The target was a YgiT family zinc finger protein, or possibly one domain of it.

Target sequence: MKEQQIHWCDKCNKEVQFEEDKHFIERDETLTFKGETVTVIGAKIPVCHVCNNEITDEKLDTKIMQSAIKLWEEKTGKRFK

Starting antibody Fv, with each chain numbered sequentially: VH: QVQLVQSGAEVKKPGSSVKVSCKASGGSFKVRFNSWVRQAPGQGLEWMGWIFPLMNVTNYAQKFQGRVIITADESSNTAYMELNSLKSEDTAVYYCAKPPGFLRGNGSKEIVNGLEIWGQGTMVTVSS VL: DIVLTQTPLSLPVSLGDQASISCRSSQSLLDSDGDVYLHWYLQKPGQSPKLLIYKGSNRFSGVPDRFSGSGSGTDFTLKISRVEAEDLGVYFCSQDDDDMEYTFGAGTKLELK

In silico complex, binder last:
Amino acid sequence: MKEQQIHWCDKCNKEVQFEEDKHFIERDETLTFKGETVTVIGAKIPVCHVCNNEITDEKLDTKIMQSAIKLWEEKTGKRFK
Amino acid sequence: QVQLVQSGAEVKKPGSSVKVSCKASGGSFKVRFNSWVRQAPGQGLEWMGWIFPLMNVTNYAQKFQGRVIITADESSNTAYMELNSLKSEDTAVYYCAKPPGFLRGNGSKEIVNGLEIWGQGTMVTVSS
Amino acid sequence: DIVLTQTPLSLPVSLGDQASISCRSSQSLLDSDGDVYLHWYLQKPGQSPKLLIYKGSNRFSGVPDRFSGSGSGTDFTLKISRVEAEDLGVYFCSQDDDDMEYTFGAGTKLELK
């Protein structure tokens, strides 16, 4: 399904079209939280289709954050509250 | 650019309740928690609680437990803070605030809880 | 129940002065990995607070180089190398704990002599 959205790109200094199924890169993403580092394997990072700068997308960022929280809880034995 | 826009000033009587809204625009709503901080006239900042919409979790400062209810409406990207059983001591400016999303560090991302984005504040006056 | 004590509560300065503001915590704010979760804010008159320094010493985006944070464990300092008129206002330190609960210092008012 092609849902088109408009996102702001700081590098281009303009709004760009964004498609959730197209405009991302995949990589293992290292995140640090409360002194602990976790790695989200195969994270889909939203990017500007014009300049490849990283941008914000609610749905893709939610998936990254959900994965990071799970890994952090597993590593620390704490609940994310 | 993320912005938080709060509902307007209110004048309330002791014993009543107030519900302040905080609408997020220009960024992610549910990826970071929505925090509420108040400031009585001429005084410092006092944390009240937050909601983390992604996890559907709330956390309230002990002082406000039982009197504060913080909620979120994801369809409108709006968080709400309701304070019940108002007293004159509750006269204050009420702020909503959010930490940043993912910060780009040197070769990695960082999640920090410093409150980057603040609403404009909502003055709530409690008087007889 | 962490208490943050700021000194001084009022700091009169002339423009161009160096300013130094202290925040002392009732408990160590060091994480097991040596990071600190202490932040600094500036609230100008009539405005919302603005984040200046996160995690003790990191300037937030857009914050001028004249602001620096330092400290360890329980004793933290915010320094302004040359005070400008736009720096006047109330400075707050804050901390967040493992449950992401916040406490704030009482504030330090930076004002002209």

All structures and binding outcomes here were computed predictions, and none was measured in an experiment.

The first mutant combined H:p.Phe52Tyr and L:p.Asp98Ser (H: and L: mark the binder's heavy and light chains; unprefixed residues are the target's). H:Phe52 in CDR-H2 had rested against Ile69 and Phe80, while L:Asp98 in CDR-L3 only grazed Lys34. With these swaps in place, the binder appeared to fall far below the starting design in predicted binding. No reliable pose emerged, so the start remained the parent sequence. A hydroxyl may have suited that nonpolar patch poorly, though either swap could have been responsible.

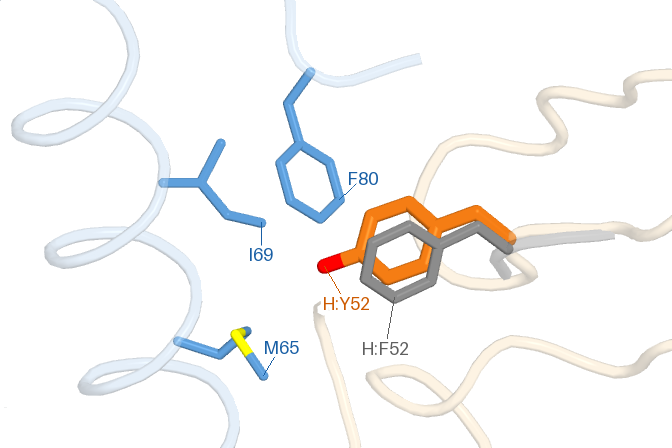
Overlay of H:p.Phe52Tyr near Met65, Ile69 and Phe80, with the old side chain gray, the new one orange and target residues blue. These views use one predicted model apiece and draw its polar contacts as dashes; the text follows the consensus of the predictions, so the two can differ.

H:p.Phe52Leu changed the same position and came with H:p.Ile111Ser in CDR-H3. H:Ile111 had formed a backbone hydrogen bond with Thr32 and leaned on Phe33 and Met65. The pair was predicted to strengthen binding, and this mutant became the parent sequence. The pose shifted: H:Leu52 lay against Met65 and Phe80, and H:Ser111 made no lasting contact. H:Trp50 reached Phe33, L:Asp98 reached Gly35 and L:Asp99 reached Lys34. The smaller side chains may have let both antibody chains settle more snugly.

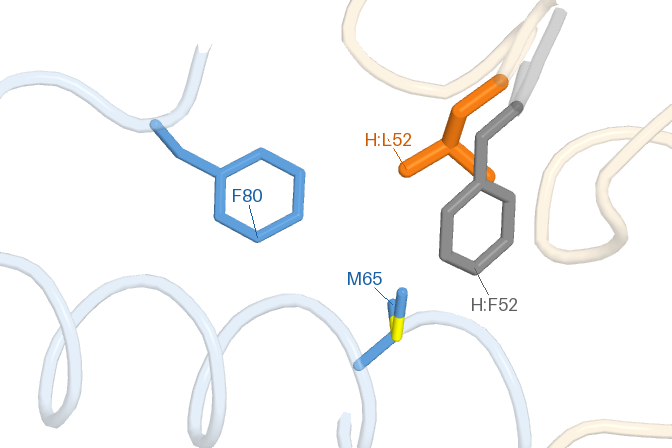
Overlay of H:p.Phe52Leu beside Met65 and Phe80.

H:p.Phe29Tyr was paired with L:p.Asp99His. The backbone of H:Phe29 in CDR-H1 had hydrogen-bonded to Glu58, and L:Asp99 had sat against Lys34. Judging by the prediction, the swaps probably impaired binding severely, and they were dropped. The binder could not be placed with confidence. Removing a negative charge beside a lysine was one plausible cost.

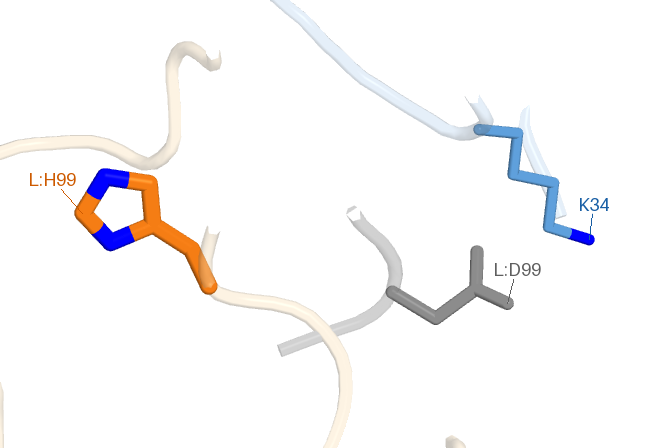
Overlay of L:p.Asp99His next to Lys34.

H:p.Leu52Val and H:p.Lys109Ser shortened the leucine touching Met65 and Phe80 and a CDR-H3 lysine that had no stable contact in the parent sequence. Honestly, the mutant looked like a big step backward in predicted binding and was not kept. It had no dependable pose. Valine, which branches close to the backbone, may have lacked leucine's reach into the hydrophobic patch.

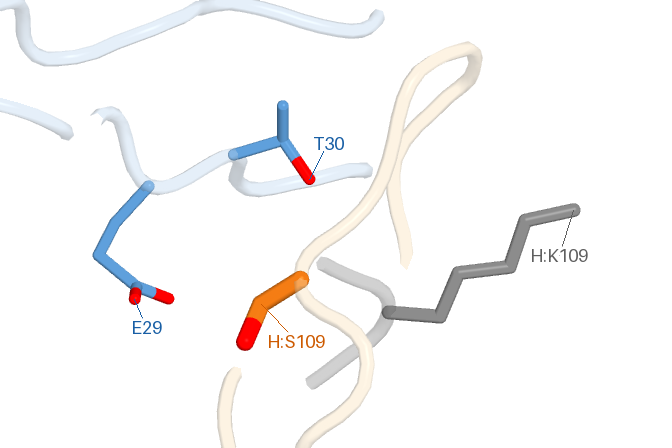
Overlay of H:p.Lys109Ser near Glu29 and Thr30.

H:p.Leu52Pro replaced that leucine again, while H:p.Ser111Tyr enlarged a serine with no regular partner on the target. With both in place, the modelled binder appeared to underperform the parent sequence by a wide margin, and it was set aside. Its position was uncertain. Proline could have distorted CDR-H2, or tyrosine could have restored unwelcome bulk to CDR-H3.

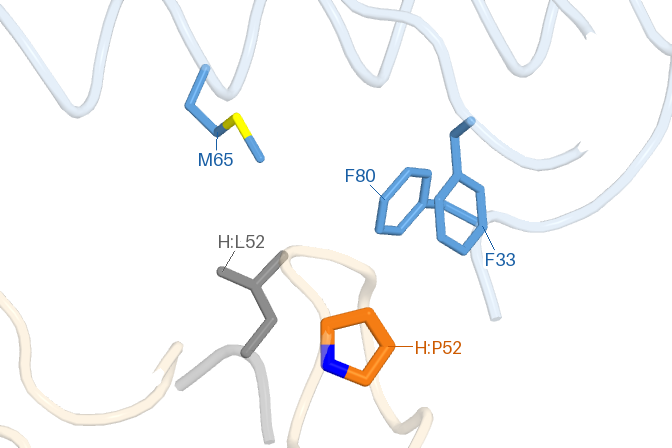
Overlay of H:p.Leu52Pro among Phe33, Met65 and Phe80.

H:p.Phe29Tyr returned with L:p.Asp99Asn, altering the residues that touched Glu58 and Lys34, respectively. The swaps were predicted to weaken binding greatly and were discarded. Again there was no trustworthy pose. Asparagine preserved aspartate's shape without its charge, which pointed to a role for that charge, but the tyrosine shared with the earlier mutant could equally have explained both results.

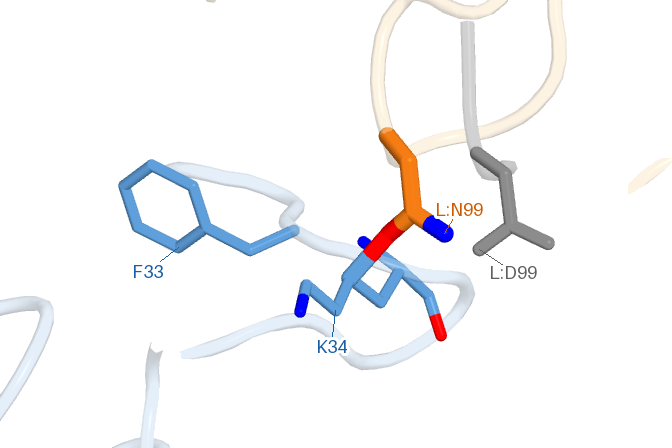
Close-up of L:p.Asp99Asn with Phe33 and Lys34.

H:p.Val31Phe came with H:p.Gly105Asn. H:Val31 in CDR-H1 had nestled against Asp61, Thr62 and Met65 on the target's helix, whereas H:Gly105 in CDR-H3 had no consistent contact. The pair probably impaired binding badly, according to the prediction, so the parent sequence stood. No convincing pose was found. A phenyl ring may have been too large for valine's place on the helix, and losing glycine may have restricted the loop.

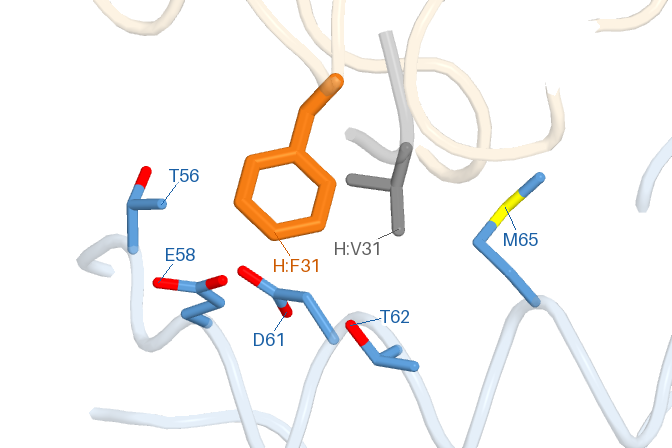
Close-up of H:p.Val31Phe with Thr56, Glu58, Asp61, Thr62 and Met65.

H:p.Met55Val accompanied H:p.Glu110Lys. H:Met55 in CDR-H2 had lain across Ile69 and Phe80, and H:Glu110 in CDR-H3 had touched Leu31. Honestly, this mutant looked like an improvement in predicted binding, and it became the parent sequence. H:Lys110 formed a salt bridge with Asp61 and a hydrogen bond to the backbone of Ile55, while H:Val55 only brushed the methionine's former partners. H:Leu54 gained Gln66, although H:Lys30 lost its hydrogen bond to Glu58 and L:Asp98 left Gly35. The charge reversal seemed well suited to this acidic surface, but it was never tested alone.

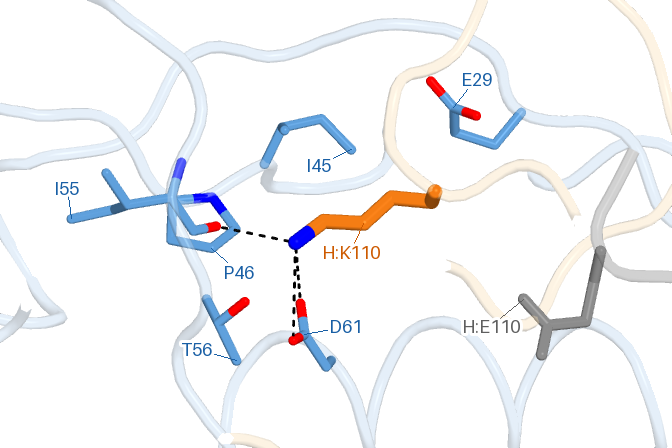
Overlay of H:p.Glu110Lys with Glu29, Pro46, Ile55 and Asp61.

H:p.Val57Ser was combined with H:p.Pro100Ala. H:Val57 in CDR-H2 had leaned on Lys81 at the target's C-terminal end, and H:Pro100 in CDR-H3 had made no persistent contact. With these swaps, the binder appeared to outbind the parent sequence in the prediction, and both were carried forward. H:Ser57 hydrogen-bonded to the backbone of Phe80, and H:Phe33 came to rest against the same residue. A small hydroxyl side chain may have suited that backbone better than valine did. H:Ala100 stayed out of contact, so any contribution from it was presumably indirect.

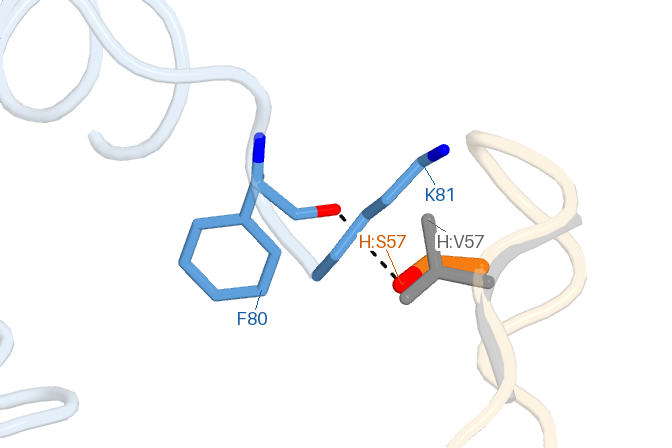
Close-up of H:p.Val57Ser beside Phe80 and Lys81.

H:p.Val112Ile was tried with L:p.Asp98Leu. H:Val112 in CDR-H3 had no firm contact. L:Asp98 by now lay against Thr32 and Lys34 and hydrogen-bonded to the backbones of Lys34 and Gly35. The swaps were predicted to weaken binding and were not retained. H:Ile112 gained nothing, and L:Leu98 kept only its backbone bond with Lys34. Leucine's side chain cannot form hydrogen bonds, which probably made it a poorer partner for this loop.

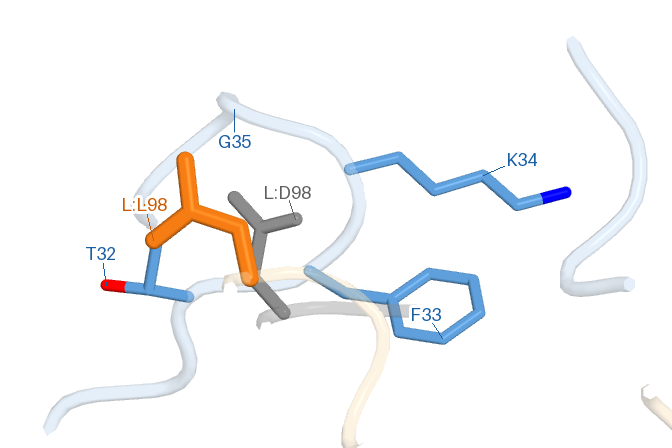
Close-up of L:p.Asp98Leu with Thr32, Phe33, Lys34 and Gly35.

H:p.Ser28Thr was joined by L:p.Asp33Asn. H:Ser28 in CDR-H1 had hydrogen-bonded to Asp61, while L:Asp33 in CDR-L1 had no sustained contact. On the computed evidence, the pair probably impaired binding, and it was left behind. H:Thr28 pressed against Thr56, Glu58 and Asp61 without making the hydrogen bond. L:Asn33 remained unengaged, and H:Leu103 picked up Ile64. The added packing may not have repaid the lost polar interaction.

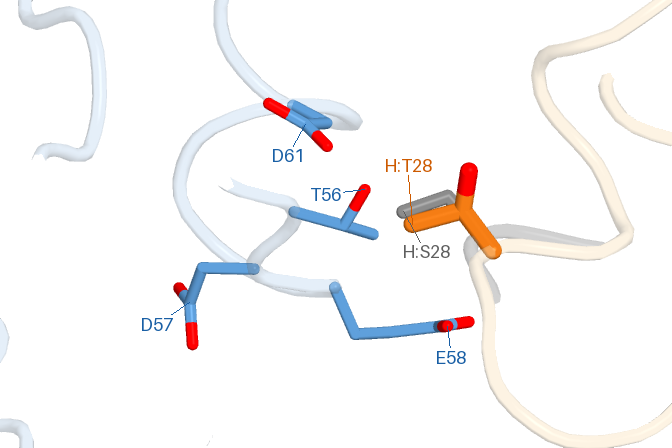
Close-up of H:p.Ser28Thr with Thr56, Asp57, Glu58 and Asp61.

H:p.Leu52Tyr went in with H:p.Phe102Arg. H:Leu52 had been resting on Phe80, and H:Phe102 in CDR-H3 on Asp61, Ile64 and Met65. Honestly, the modelled mutant looked like a long step backward, and the parent sequence stayed. In a shifted pose, H:Arg102 formed salt bridges with Glu29, Glu54 and Asp61 and touched Ile45, but also came near the like-charged Arg27. H:Tyr52 lay on Met65. Despite some new contacts elsewhere, H:Ser28 lost Asp61, and both H:Phe33 and H:Ser57 lost Phe80. The salt bridges apparently could not make up for the displaced packing and hydrogen bonds.

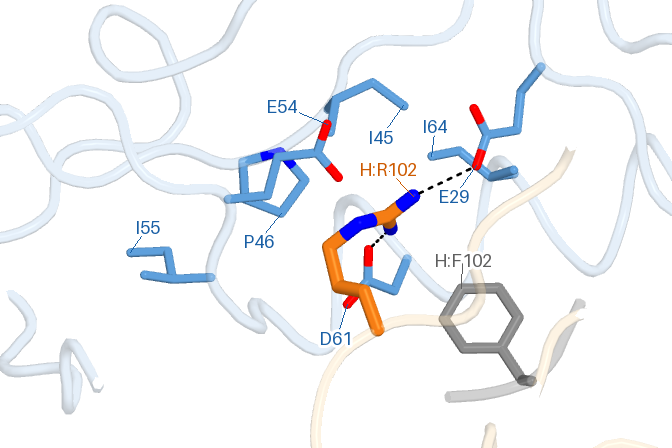
Overlay of H:p.Phe102Arg with Arg27's neighbor Glu29 and with Ile45, Glu54, Asp61 and Ile64.

H:p.Leu103His and H:p.Asn106Tyr both changed CDR-H3. H:Leu103 had lain against Glu29 and Leu31 on a target strand, and H:Asn106 had just skimmed Thr30. With the pair in place, the binder appeared to bind far more weakly than the parent sequence in the prediction, and it was rejected. The pose moved, putting H:His103 against Asp61 and leaving H:Tyr106 without a steady partner. H:Phe29 gained a backbone hydrogen bond to Glu58, but H:Ser108 lost Glu29, H:Lys109 lost Glu54 and H:Lys110 lost Pro46. The swaps seemed to have unseated much of the loop.

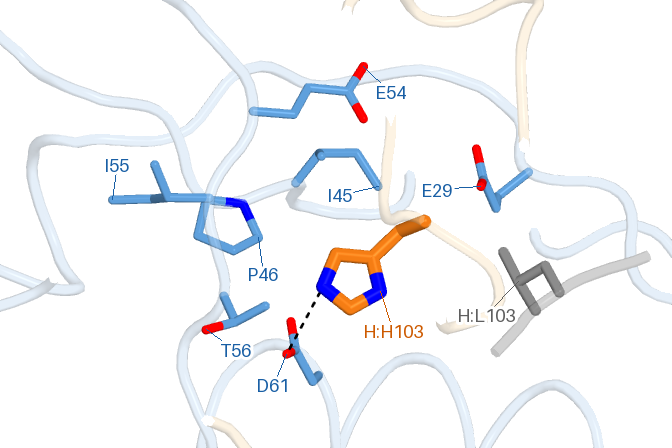
Overlay of H:p.Leu103His with Glu29, Pro46, Glu54 and Asp61.

H:p.Leu52Tyr was next paired with L:p.Asp98Tyr, replacing the leucine on Phe80 and the aspartate that held the Lys34–Gly35 loop. The swaps were predicted to weaken binding sharply and were not adopted. With no credible pose, the contacts offered no explanation. Still, every mutant containing H:Tyr52 had fared very poorly, suggesting that a large ring with a polar tip fitted badly there.

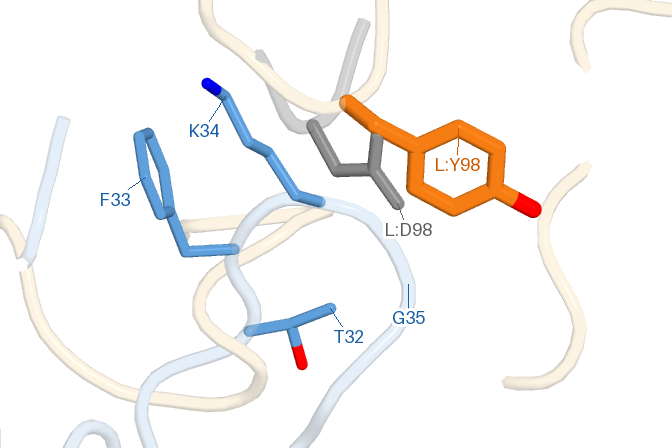
Overlay of L:p.Asp98Tyr with Thr32, Phe33, Lys34 and Gly35.

H:p.Phe102Ile came with L:p.Asp98Leu. The phenylalanine had covered Asp61, Ile64 and Met65, and the aspartate had engaged Thr32, Lys34 and Gly35. By the prediction, these swaps probably impaired binding, and they went no further. H:Ile102 kept Asp61 and Ile64 but missed Met65. L:Leu98 retained its packing and backbone bond with Lys34 but lost Thr32 and Gly35. H:Arg32 gained a hydrogen bond to Thr56 and H:Leu103 reached Ile64, evidently without offsetting the losses.

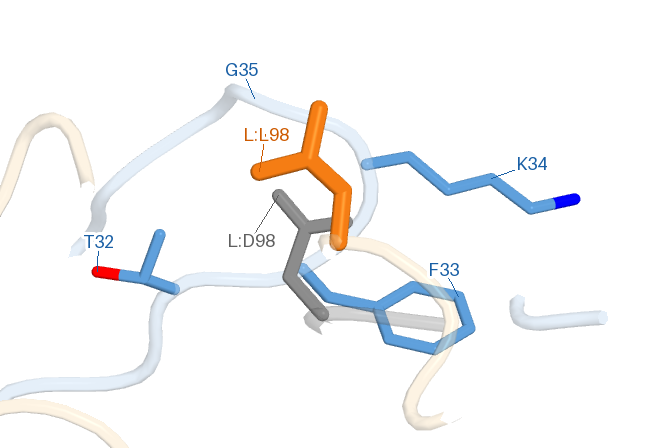
Close-up of L:p.Asp98Leu beside Thr32, Phe33, Lys34 and Gly35.

H:p.Ser108Pro, in CDR-H3, was also combined with L:p.Asp98Leu. H:Ser108 had hydrogen-bonded to Glu29, and L:Asp98 to the backbones of Lys34 and Gly35. Honestly, the mutant looked like a major setback in predicted binding and was dropped. H:Pro108 had no stable contact, and L:Leu98 only grazed Phe33, Lys34 and Gly35. H:Leu103, H:Lys109 and H:Lys110 also came away from Glu29, Glu54 and Pro46, respectively. The decline exceeded that of the other L:Leu98 mutants, suggesting that proline removed a useful hydrogen bond and disturbed the loop's shape.

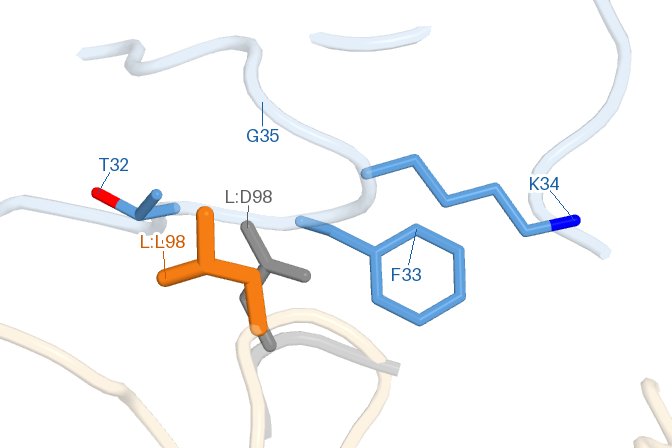
Close-up of L:p.Asp98Leu near target residues Thr32 through Gly35.

H:p.Leu103Tyr and H:p.Gly105His replaced the leucine lying on Glu29 and Leu31 and a glycine that lightly touched Thr30. With them in place, the modelled binder appeared to underperform the parent sequence, which was retained. H:Tyr103 kept the leucine's partners, hydrogen-bonded to Glu29 and extended to Ile64 and Met65. H:His105 lay against Thr30 and hydrogen-bonded to its backbone, while H:Phe102 lost Ile64. These mostly added contacts did not explain the decline, although crowding within the loop was possible.

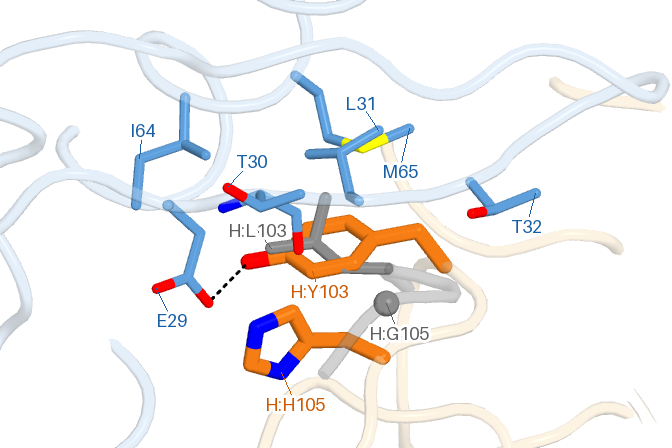
Close-up of H:p.Leu103Tyr and H:p.Gly105His with Glu29, Thr30, Leu31, Ile64 and Met65.

The best design overall carried H:p.Phe52Leu, H:p.Met55Val, H:p.Val57Ser, H:p.Pro100Ala, H:p.Glu110Lys and H:p.Ile111Ser, with the light chain unchanged. It was predicted to bind far better than the starting design, and its interface was modelled with confidence.

Final sequence: VH: QVQLVQSGAEVKKPGSSVKVSCKASGGSFKVRFNSWVRQAPGQGLEWMGWILPLVNSTNYAQKFQGRVIITADESSNTAYMELNSLKSEDTAVYYCAKPAGFLRGNGSKKSVNGLEIWGQGTMVTVSS VL: DIVLTQTPLSLPVSLGDQASISCRSSQSLLDSDGDVYLHWYLQKPGQSPKLLIYKGSNRFSGVPDRFSGSGSGTDFTLKISRVEAEDLGVYFCSQDDDDMEYTFGAGTKLELK

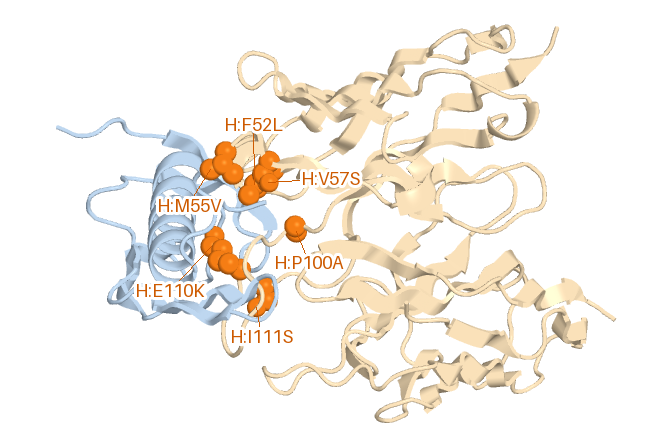
The whole final complex, with the target pale blue, the binder pale orange and the side chains that differ from the start as orange spheres.

Because the swaps came in pairs, preferences at single positions remained inferences. The predictions favored well-sized hydrophobic side chains over the surface formed by Ile64, Met65, Ile69, Phe33 and Phe80. These were compact H:Val31 and aromatic H:Phe102 on the helix, H:Leu54 and H:Val55 farther along it, H:Leu52 and H:Phe33 on Phe80, and H:Trp50 on the target's Phe33.

Around that surface, the predictions favored specific polar partners: positive H:Lys110 for Asp61 and the Ile55 backbone, and small hydroxyls at H:Ser28, H:Ser57 and H:Ser108 for Asp61, the Phe80 backbone and Glu29, respectively. Along the strand, H:Leu103 covered Leu31 and H:Arg104 paired backbones with Thr32, while acidic L:Asp98 and L:Asp99 suited the Lys34 loop.

The predictions disfavored mutants that replaced H:Leu52 with tyrosine, valine or proline, enlarged H:Val31 or H:Gly105, changed H:Phe102 or H:Leu103, put proline in place of H:Ser108, or removed either of those light-chain aspartates. New salt bridges or extra packing were not enough when established contacts were lost along the way.